# Minibinder design review: head decoration protein

The target is head decoration protein.

Target sequence: MANVFGTGLEVLHNLDYDAISITVDASTAGTVTENGRKILKAGTILKGVDGSIFNDRDQLATQTTGASGDVDGILLSDIDLTDGNATAALVYRGTVRADRLPAGNAPANVQTKLKHIQFVNGI

Starting binder sequence: QSRREYFRSQPDRPLRILSEMADYFMNAYEYMMRVGKPNEEFAVLLDEFEDLFLRYARSGSKRDKRRAIRFLDRNFDRMMDAIEEAMQ

Here is the predicted structure of the unmutated complex.
């Protein structure tokens, strides 16, 4: 079966990546409404609500610009938060298409903080 | 109605309205980046607001709500001005 666009495959350059399972806080900023549903889009930059998710995997994850504080990874696939928190994959190692992220780019400070992700453009 | 007027017309600033504001601010930031008008000051303010509103969302406390509202009292107009300028 062919993949549906809007999955993590649009933001990953290839399938050589590592991810962990996390729970995204439904109160996160950065959601959009699609067909009446509250959606957080693949490529959203994530952190833990109380600091780095890697120091406490039980905390919820939320969106960040990366301008201050921790940056832990990138949301692999669109998730639906309409009915509350949702489980998601947080990519922390791999090759990511920066021009395919929701902001159309990854700021330099985000790239510096995500030490195990190679950001590429135009591919 | 403009987004500035919509948000100002909300009489109680419940968690739902703060969440809508956070979403609007983040989507505006992504727009700024996409059109080549990055704004680091706005990004810092947005992250600070999000931290305050999420703290309130978890605790439900009057203190945390007051801190989020105080942040908006200080910064909302400046943030809206930045968004409106970016859309010109």
């Amino acid at each position: 079966m062919a993949n549906v666009f809007g999955t993590g495959l649009e933001v990953l350059h290839n399938l050589d990546y590592d991810a962990i399972s996390i729970t995204v806080d439904a109160s996160t900023a950065g959601t959009v409404t699609e067909n009446g549903r509250k959606i957080l889009k693949a490529g959203t930059i994530l952190k833990g609500v109380d600091g780095s998710i890697f120091n406490d995997r039980d905390q919820l994850a939320t969106q960040t610009t990366g301008a201050s504080g921790d940056v832990d990874g990138i949301l692999l696939s669109d998730i639906d938060l309409t009915d509350g928190n949702a489980t998601a994959a947080l990519v922390y190692r791999g090759t990511v298409r920066a021009d395919r992220l929701p902001a159309g780019n990854a700021p330099a400070n985000v790239q510096t903080k995500l030490k195990h992700i190679q950001f590429v453009n135009g591919i | 109605q403009s987004r500035r007027e919509y948000f100002r017309s909300q009489p109680d600033r419940p968690l739902r309205i703060l969440s809508e504001m956070a979403d609007y601010f983040m989507n505006a930031y992504e727009y700024m980046m996409r059109v080549g008008k990055p704004n680091e000051e706005f990004a810092v303010l947005l992250d600070e607001f999000e931290d305050l509103f999420l703290r309130y969302a978890r605790s439900g406390s009057k203190r945390d709500k007051r801190r989020a509202i105080r942040f908006l009292d200080r910064n909302f107009d400046r943030m809206m001005d930045a968004i409106e300028e970016a859309m010109q």

All structures and outcomes are computed rather than measured, with each effect drawn from a comparison of predicted interfaces.

## Design 1: A43H

A43H, in helix 3 of the starting binder, is expected to hurt binding severely. The alanine rests against target T65, whereas with histidine the binder has no reliable placement on the target. A bulky, polar ring may be hard to accommodate here, though the contacts do not establish why. The starting design remains the parent.

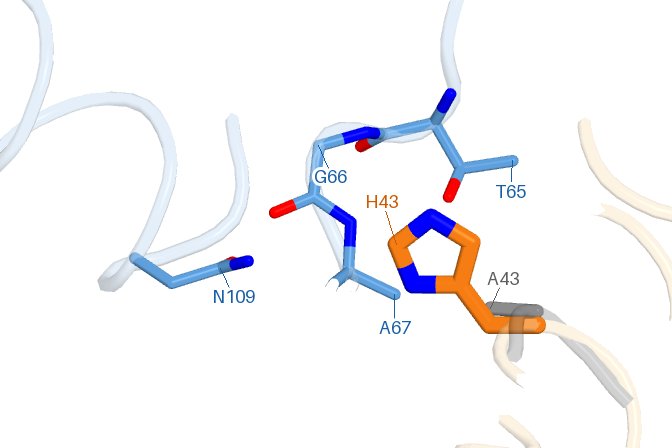
A43H overlaid on the parent's pose near target T65, G66, A67 and N109, with the old side chain gray, the new one orange and target residues blue. Here and below, any dashes link polar atoms that lie close in one sampled model; only those that persist from model to model count as bonds in the text.

## Design 2: D12R and E50V

With D12R in a loop and E50V in helix 3, the binder is predicted to bind far more tightly. Position 12 has no persistent target contact before or after. E50 hydrogen-bonds to target T62 and the A29 backbone and lies against A29 and Q63, while valine keeps only the packing on A29. Binder E30 also trades its contact with target P102 for a hydrogen bond to Q63.

Burying the glutamate's charge may cost more than its hydrogen bonds repay, but neither mutation is tested alone, so the credit cannot be assigned. Both carry forward in the new parent.

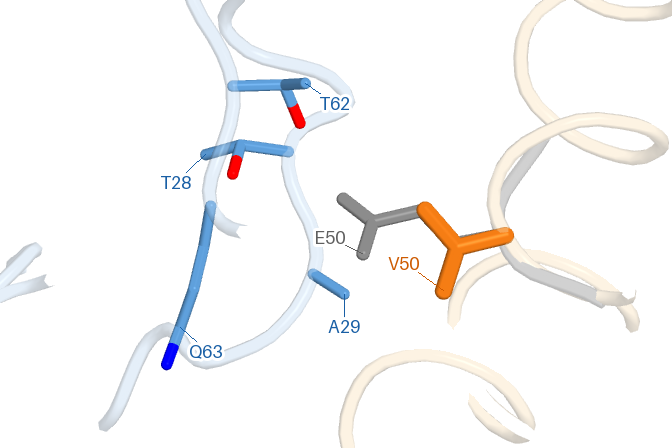
E50V with target T28, A29, T62 and Q63.

## Design 3: V50S

V50S, at the same helix 3 position, leaves predicted binding about level. Valine sits against target A29, which serine only grazes. Elsewhere, binder E30 regains contact with target P102, and binder N27 loses its hydrogen bond to the target T31 backbone. Since a small polar residue does about as well, valine's packing appears to contribute little. The parent keeps V50.

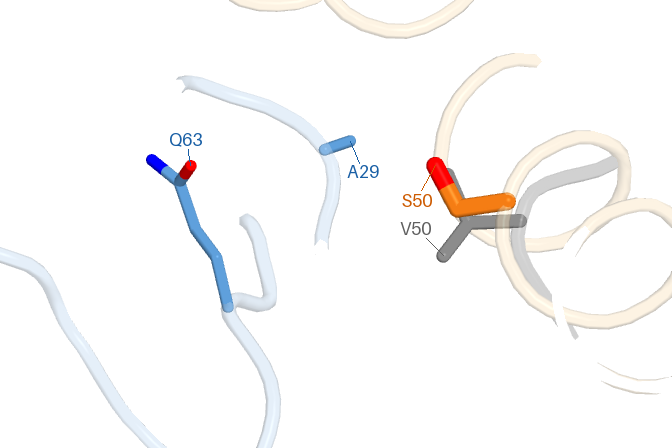
V50S beside target A29 and Q63.

## Design 4: L46P

Placing L46P in helix 3 is predicted to make binding much weaker. The parent's leucine packs against target T65, and the proline variant yields no dependable complex. Proline both removes much of that nonpolar surface and lacks the backbone NH a helix needs, so lost packing and helix distortion are each plausible causes. The mutation is dropped.

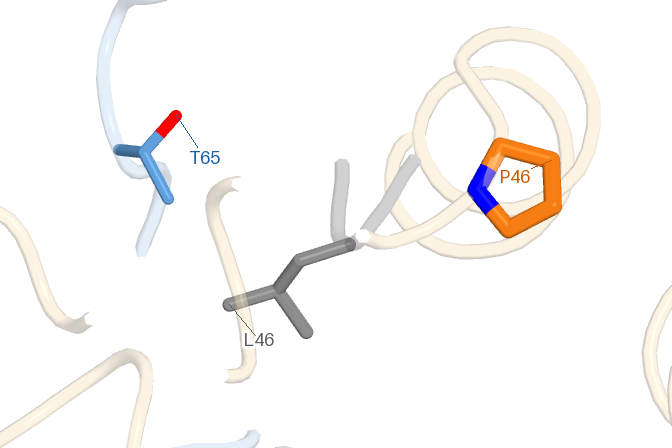
L46P superimposed on the parent's pose, with target T65.

## Design 5: N27H

The helix 2 mutation N27H is expected to make little difference. Histidine preserves the asparagine's hydrogen bond to the backbone of target T31 and adds packing against G30. Both side chains offer polar nitrogens, which may explain why one can stand in for the other. The added contact brings no evident benefit, and N27 stays.

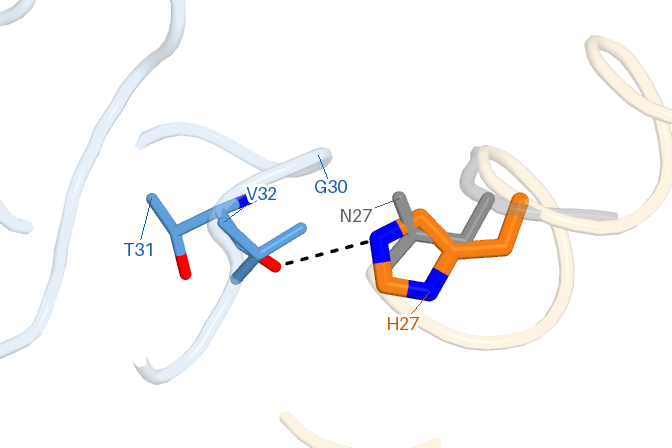
N27H with target G30, T31 and V32.

## Design 6: D47N and L54I

D47N and L54I, both in helix 3, are together expected to hurt badly. In the parent, D47 lies against target T65 and hydrogen-bonds to the T64 and T65 side chains and the T65 and A67 backbone. Binder L54 rests on target S27 and T62. The variant cannot be positioned with confidence.

A carboxylate suits a loop rich in hydroxyl and NH donors, and asparagine gives up the charge and turns an acceptor into a donor. Isoleucine, branched close to the backbone, may also fit less well than leucine. Either could be responsible, and neither is kept.

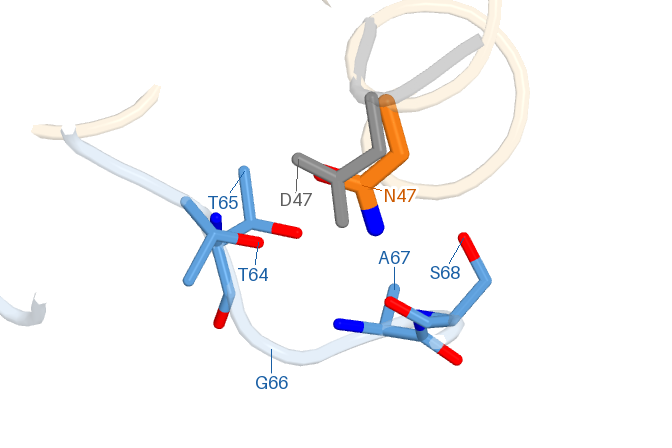
D47N placed on the parent's pose, with target T64, T65, G66, A67 and S68.

## Design 7: D47G and F53E

The binder carrying D47G and F53E in helix 3 is predicted to bind far more weakly. Glycine removes the side chain that bonds to target T64, T65 and A67, and glutamate puts a charge where the phenyl ring meets target S27. No trustworthy pose results. This second loss involving D47 suggests that its hydrogen bonds matter, although a companion mutation clouds both cases. The parent is unchanged.

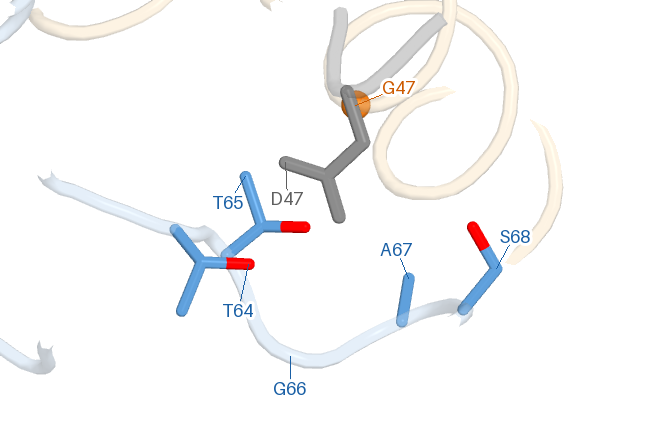
D47G with target T64, T65, G66, A67 and S68.

## Design 8: R34M and R58S

Much weaker binding is predicted when R34M in helix 2 is combined with R58S in helix 3. R34 hydrogen-bonds to the backbone of target P102 and leans on A103, while R58 forms a salt bridge with target D25. Methionine cannot donate that hydrogen bond and serine cannot supply the charge, which may be why the variant finds no clear binding position. The effects cannot be separated, and both arginines stay.

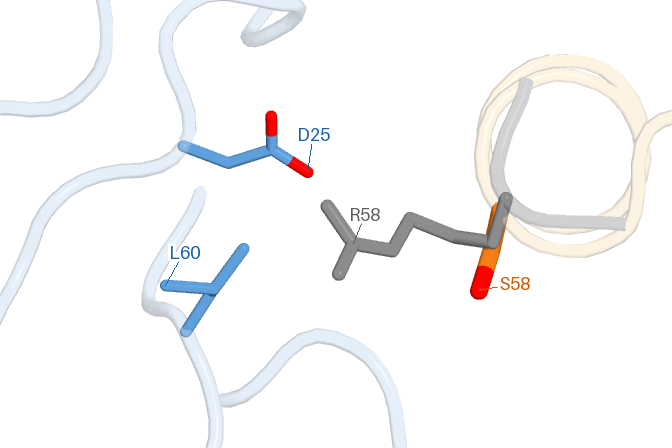
R58S overlaid on the parent's pose, near target D25 and L60.

## Design 9: L46D

L46D in helix 3 is expected to hurt greatly. Leucine's contact with target T65 gives way to an uncertain complex. Aspartate is shorter, charged and costly to shield from water. Taken with L46P, this suggests that the position needs a nonpolar side chain that is comfortable in a helix. L46 is retained.

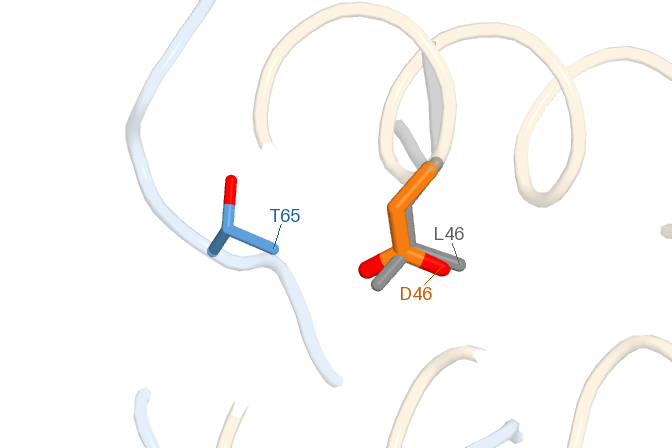
L46D set on the parent's pose beside target T65.

## Design 10: L46R and R58I

Pairing L46R with R58I, both in helix 3, gives a design predicted to bind much more weakly. The mutations replace the leucine on target T65 and the arginine paired with target D25, and no convincing arrangement of the chains emerges. The result fits a nonpolar preference at binder position 46, but the missing salt bridge could also account for it. Neither mutation carries forward.

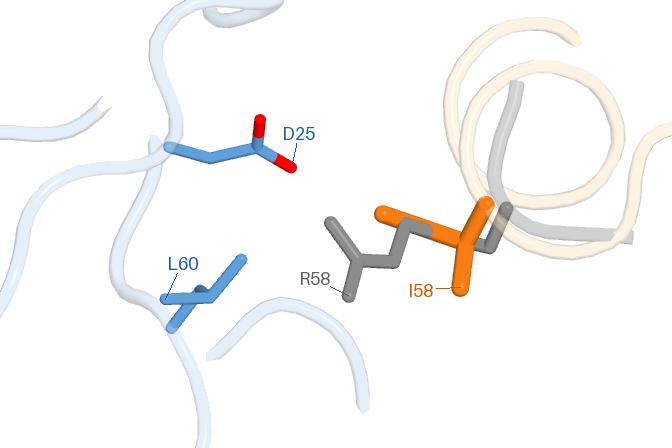
R58I superimposed on the parent's pose, with target D25 and L60.

## Design 11: E30L

E30L in helix 2 is expected to help binding. Glutamate hydrogen-bonds to target Q63 and touches A103, whereas leucine gives up that bond and packs against both P102 and A103. Those nonpolar residues probably favor a hydrophobic neighbor over a carboxylate.

Other contacts shift as well: binder N27 now meets target G30, binder R58 reaches target V49, and binder V50 eases off target A29. This design becomes the parent, carrying D12R, E30L and E50V.

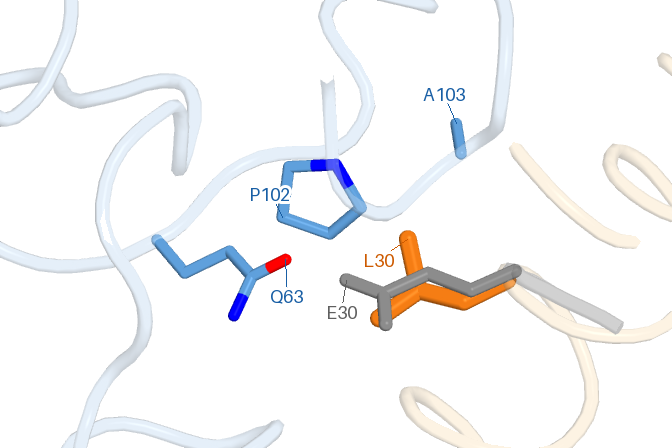
E30L with target Q63, P102 and A103.

## Design 12: A22I and M26I

Introducing A22I and M26I into helix 2 is expected to hurt substantially. Position 22 only brushes target A29 with either side chain. M26 spans target A29, G30, Q63 and T65, but isoleucine reaches only A29. Binder D23 also loses its hydrogen bonds to target G30 and T31.

New packing by binder V44 on target A67 and by binder V50 on target A29 does not compensate. Methionine's long, flexible chain may be needed to bridge these parts of the target, although A22I could also disturb its neighbor D23. The parent stands.

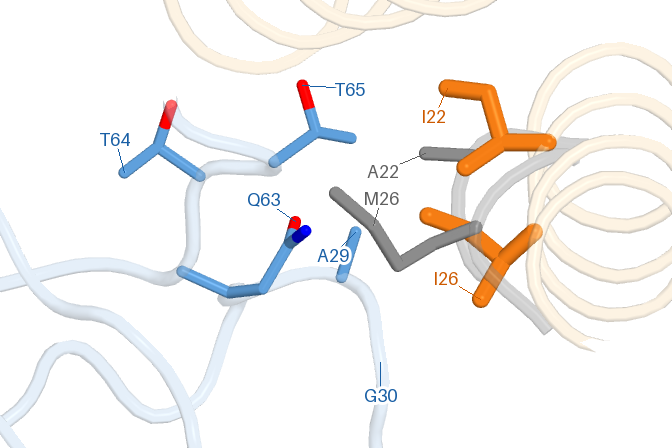
M26I and A22I with target A29, G30, Q63, T64 and T65.

## Design 13: M33Q

Predicted binding is essentially unchanged by M33Q in helix 2. Methionine lies against target A103 and P107. Glutamine keeps the A103 contact, loses P107 and adds a hydrogen bond to N105. The side chains are similar in length, and the polar contact may offset the lost packing. M33 remains in the parent.

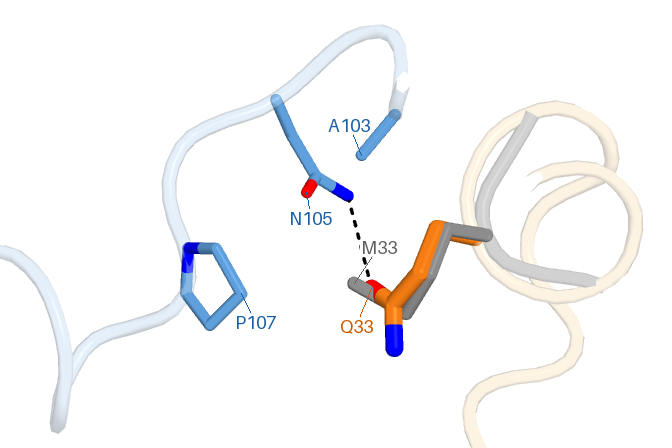
M33Q beside target A103, N105 and P107.

## Design 14: A43M and V50M

Together, A43M and V50M in helix 3 are expected neither to help nor to hurt appreciably. M43 still packs against target T65 and adds a hydrogen bond to it through its own backbone. M50 settles on target A29, where valine only skims A29 and Q63.

Binder M33 and V44 gain contacts with target N105 and A67, respectively, and binder D47 bonds to the target S68 backbone. Against that, binder D23 loses its bonds to target T31, and binder M26 leaves target T65. The gains and losses appear to cancel, and the pair is not adopted.

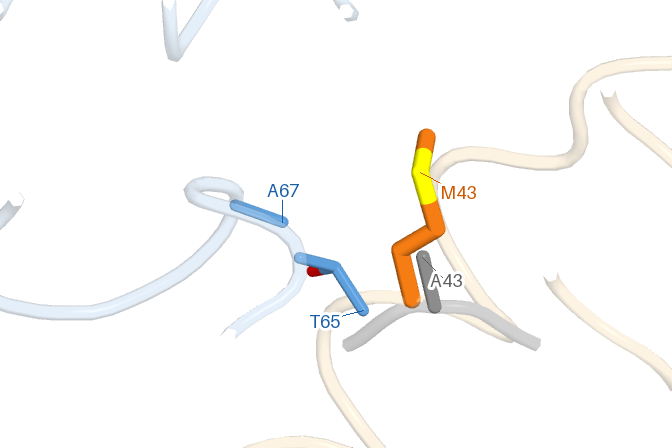
A43M with target T65 and A67.

## Design 15: M26Y and A43H

With M26Y in helix 2 and A43H in helix 3, the design is predicted to bind far more weakly. Both original residues touch target T65, and M26 also covers target A29, G30 and Q63. The variant has no reliable pose. A rigid tyrosine may fit poorly in methionine's place, but A43H alone is damaging in design 1, so the tyrosine's share is unknown. Both are discarded.

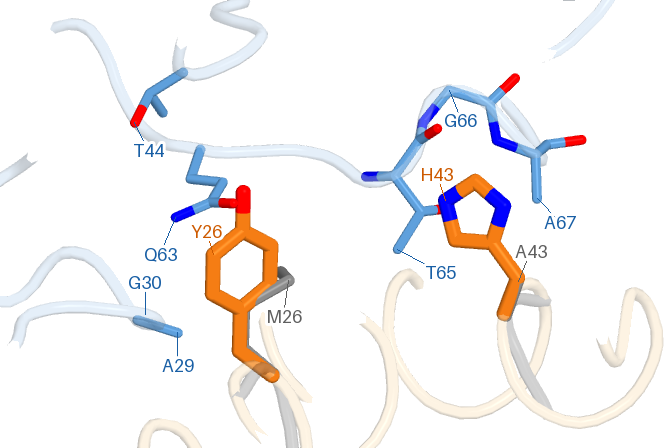
M26Y and A43H overlaid on the parent's pose, with target A29, G30, T44, Q63, T65, G66 and A67.

## Design 16: A43F

The helix 3 variant A43F is predicted to bind about as tightly as the parent. Like alanine, phenylalanine rests on target T65. Binder Y29 and M33 gain packing on target P107 and N105, respectively, and binder E40 hydrogen-bonds to target N109. Meanwhile, binder D23 loses its bond to the target T31 side chain, and binder M26 loses contact with target T65.

Size alone therefore seems not to explain the A43H result. Histidine's polarity may matter, though it is tested alone only in a different parent. A43 is kept.

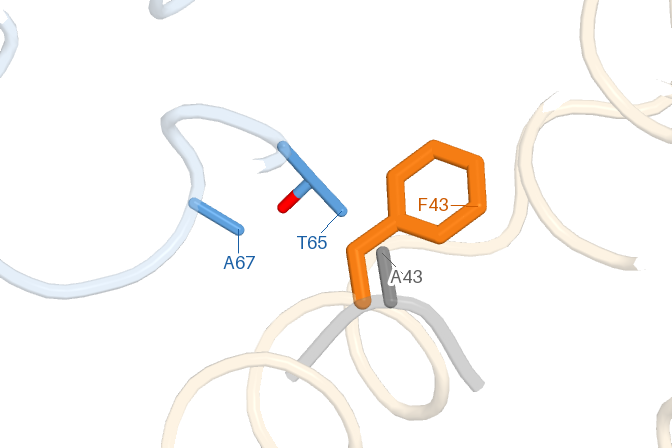
A43F beside target T65 and A67.

## The final design and what the target wants

The best design overall is design 11, which carries D12R, E30L and E50V. Its interface is modelled with confidence, and it is predicted to bind far more tightly than the starting binder.

Final binder sequence: QSRREYFRSQPRRPLRILSEMADYFMNAYLYMMRVGKPNEEFAVLLDEFVDLFLRYARSGSKRDKRRAIRFLDRNFDRMMDAIEEAMQ

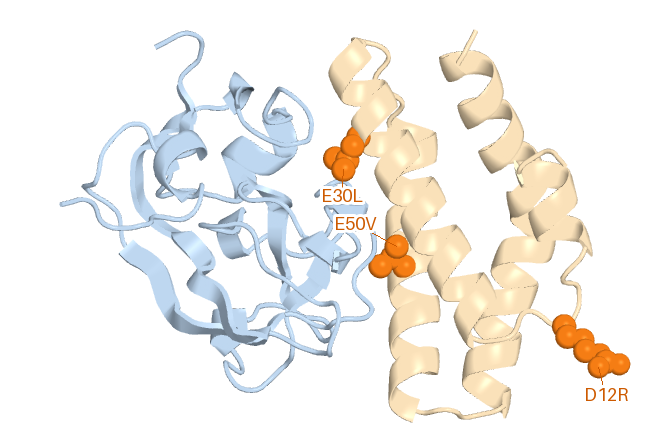
The whole final complex, with the target pale blue, the binder pale orange and the side chains that differ from the start shown as orange spheres.

The predictions favor a binder whose helices 2 and 3 surround target T65 with M26, Y29, A43 and L46, while binder D47 supplies a carboxylate to the loop from target T64 to A67. Leucine at binder position 46 has direct support from single mutations. The case for aspartate at 47 and a flexible methionine at 26 rests on paired ones.

At target P102 and A103, the predictions prefer leucine to glutamate at binder position 30, with R34 nearby bonding to the target backbone. Binder D23 and N27 provide polar partners for the target's G30 and T31 segment, and binder F53 and L54 give nonpolar cover to target S27. Binder R58 offers a positive charge to target D25 or D50, depending on the design. Uncharged residues appear to suit binder position 50, although that gain is never separated from D12R.

Histidine at binder position 27, glutamine at 33, and methionine or phenylalanine at 43 are tolerated without predicted benefit, so added contacts alone do not signal tighter binding. The predictions argue against proline or a charge at 46 and histidine at 43, and they counsel caution in replacing M26, R34, D47, F53, L54 or R58, even with similar side chains.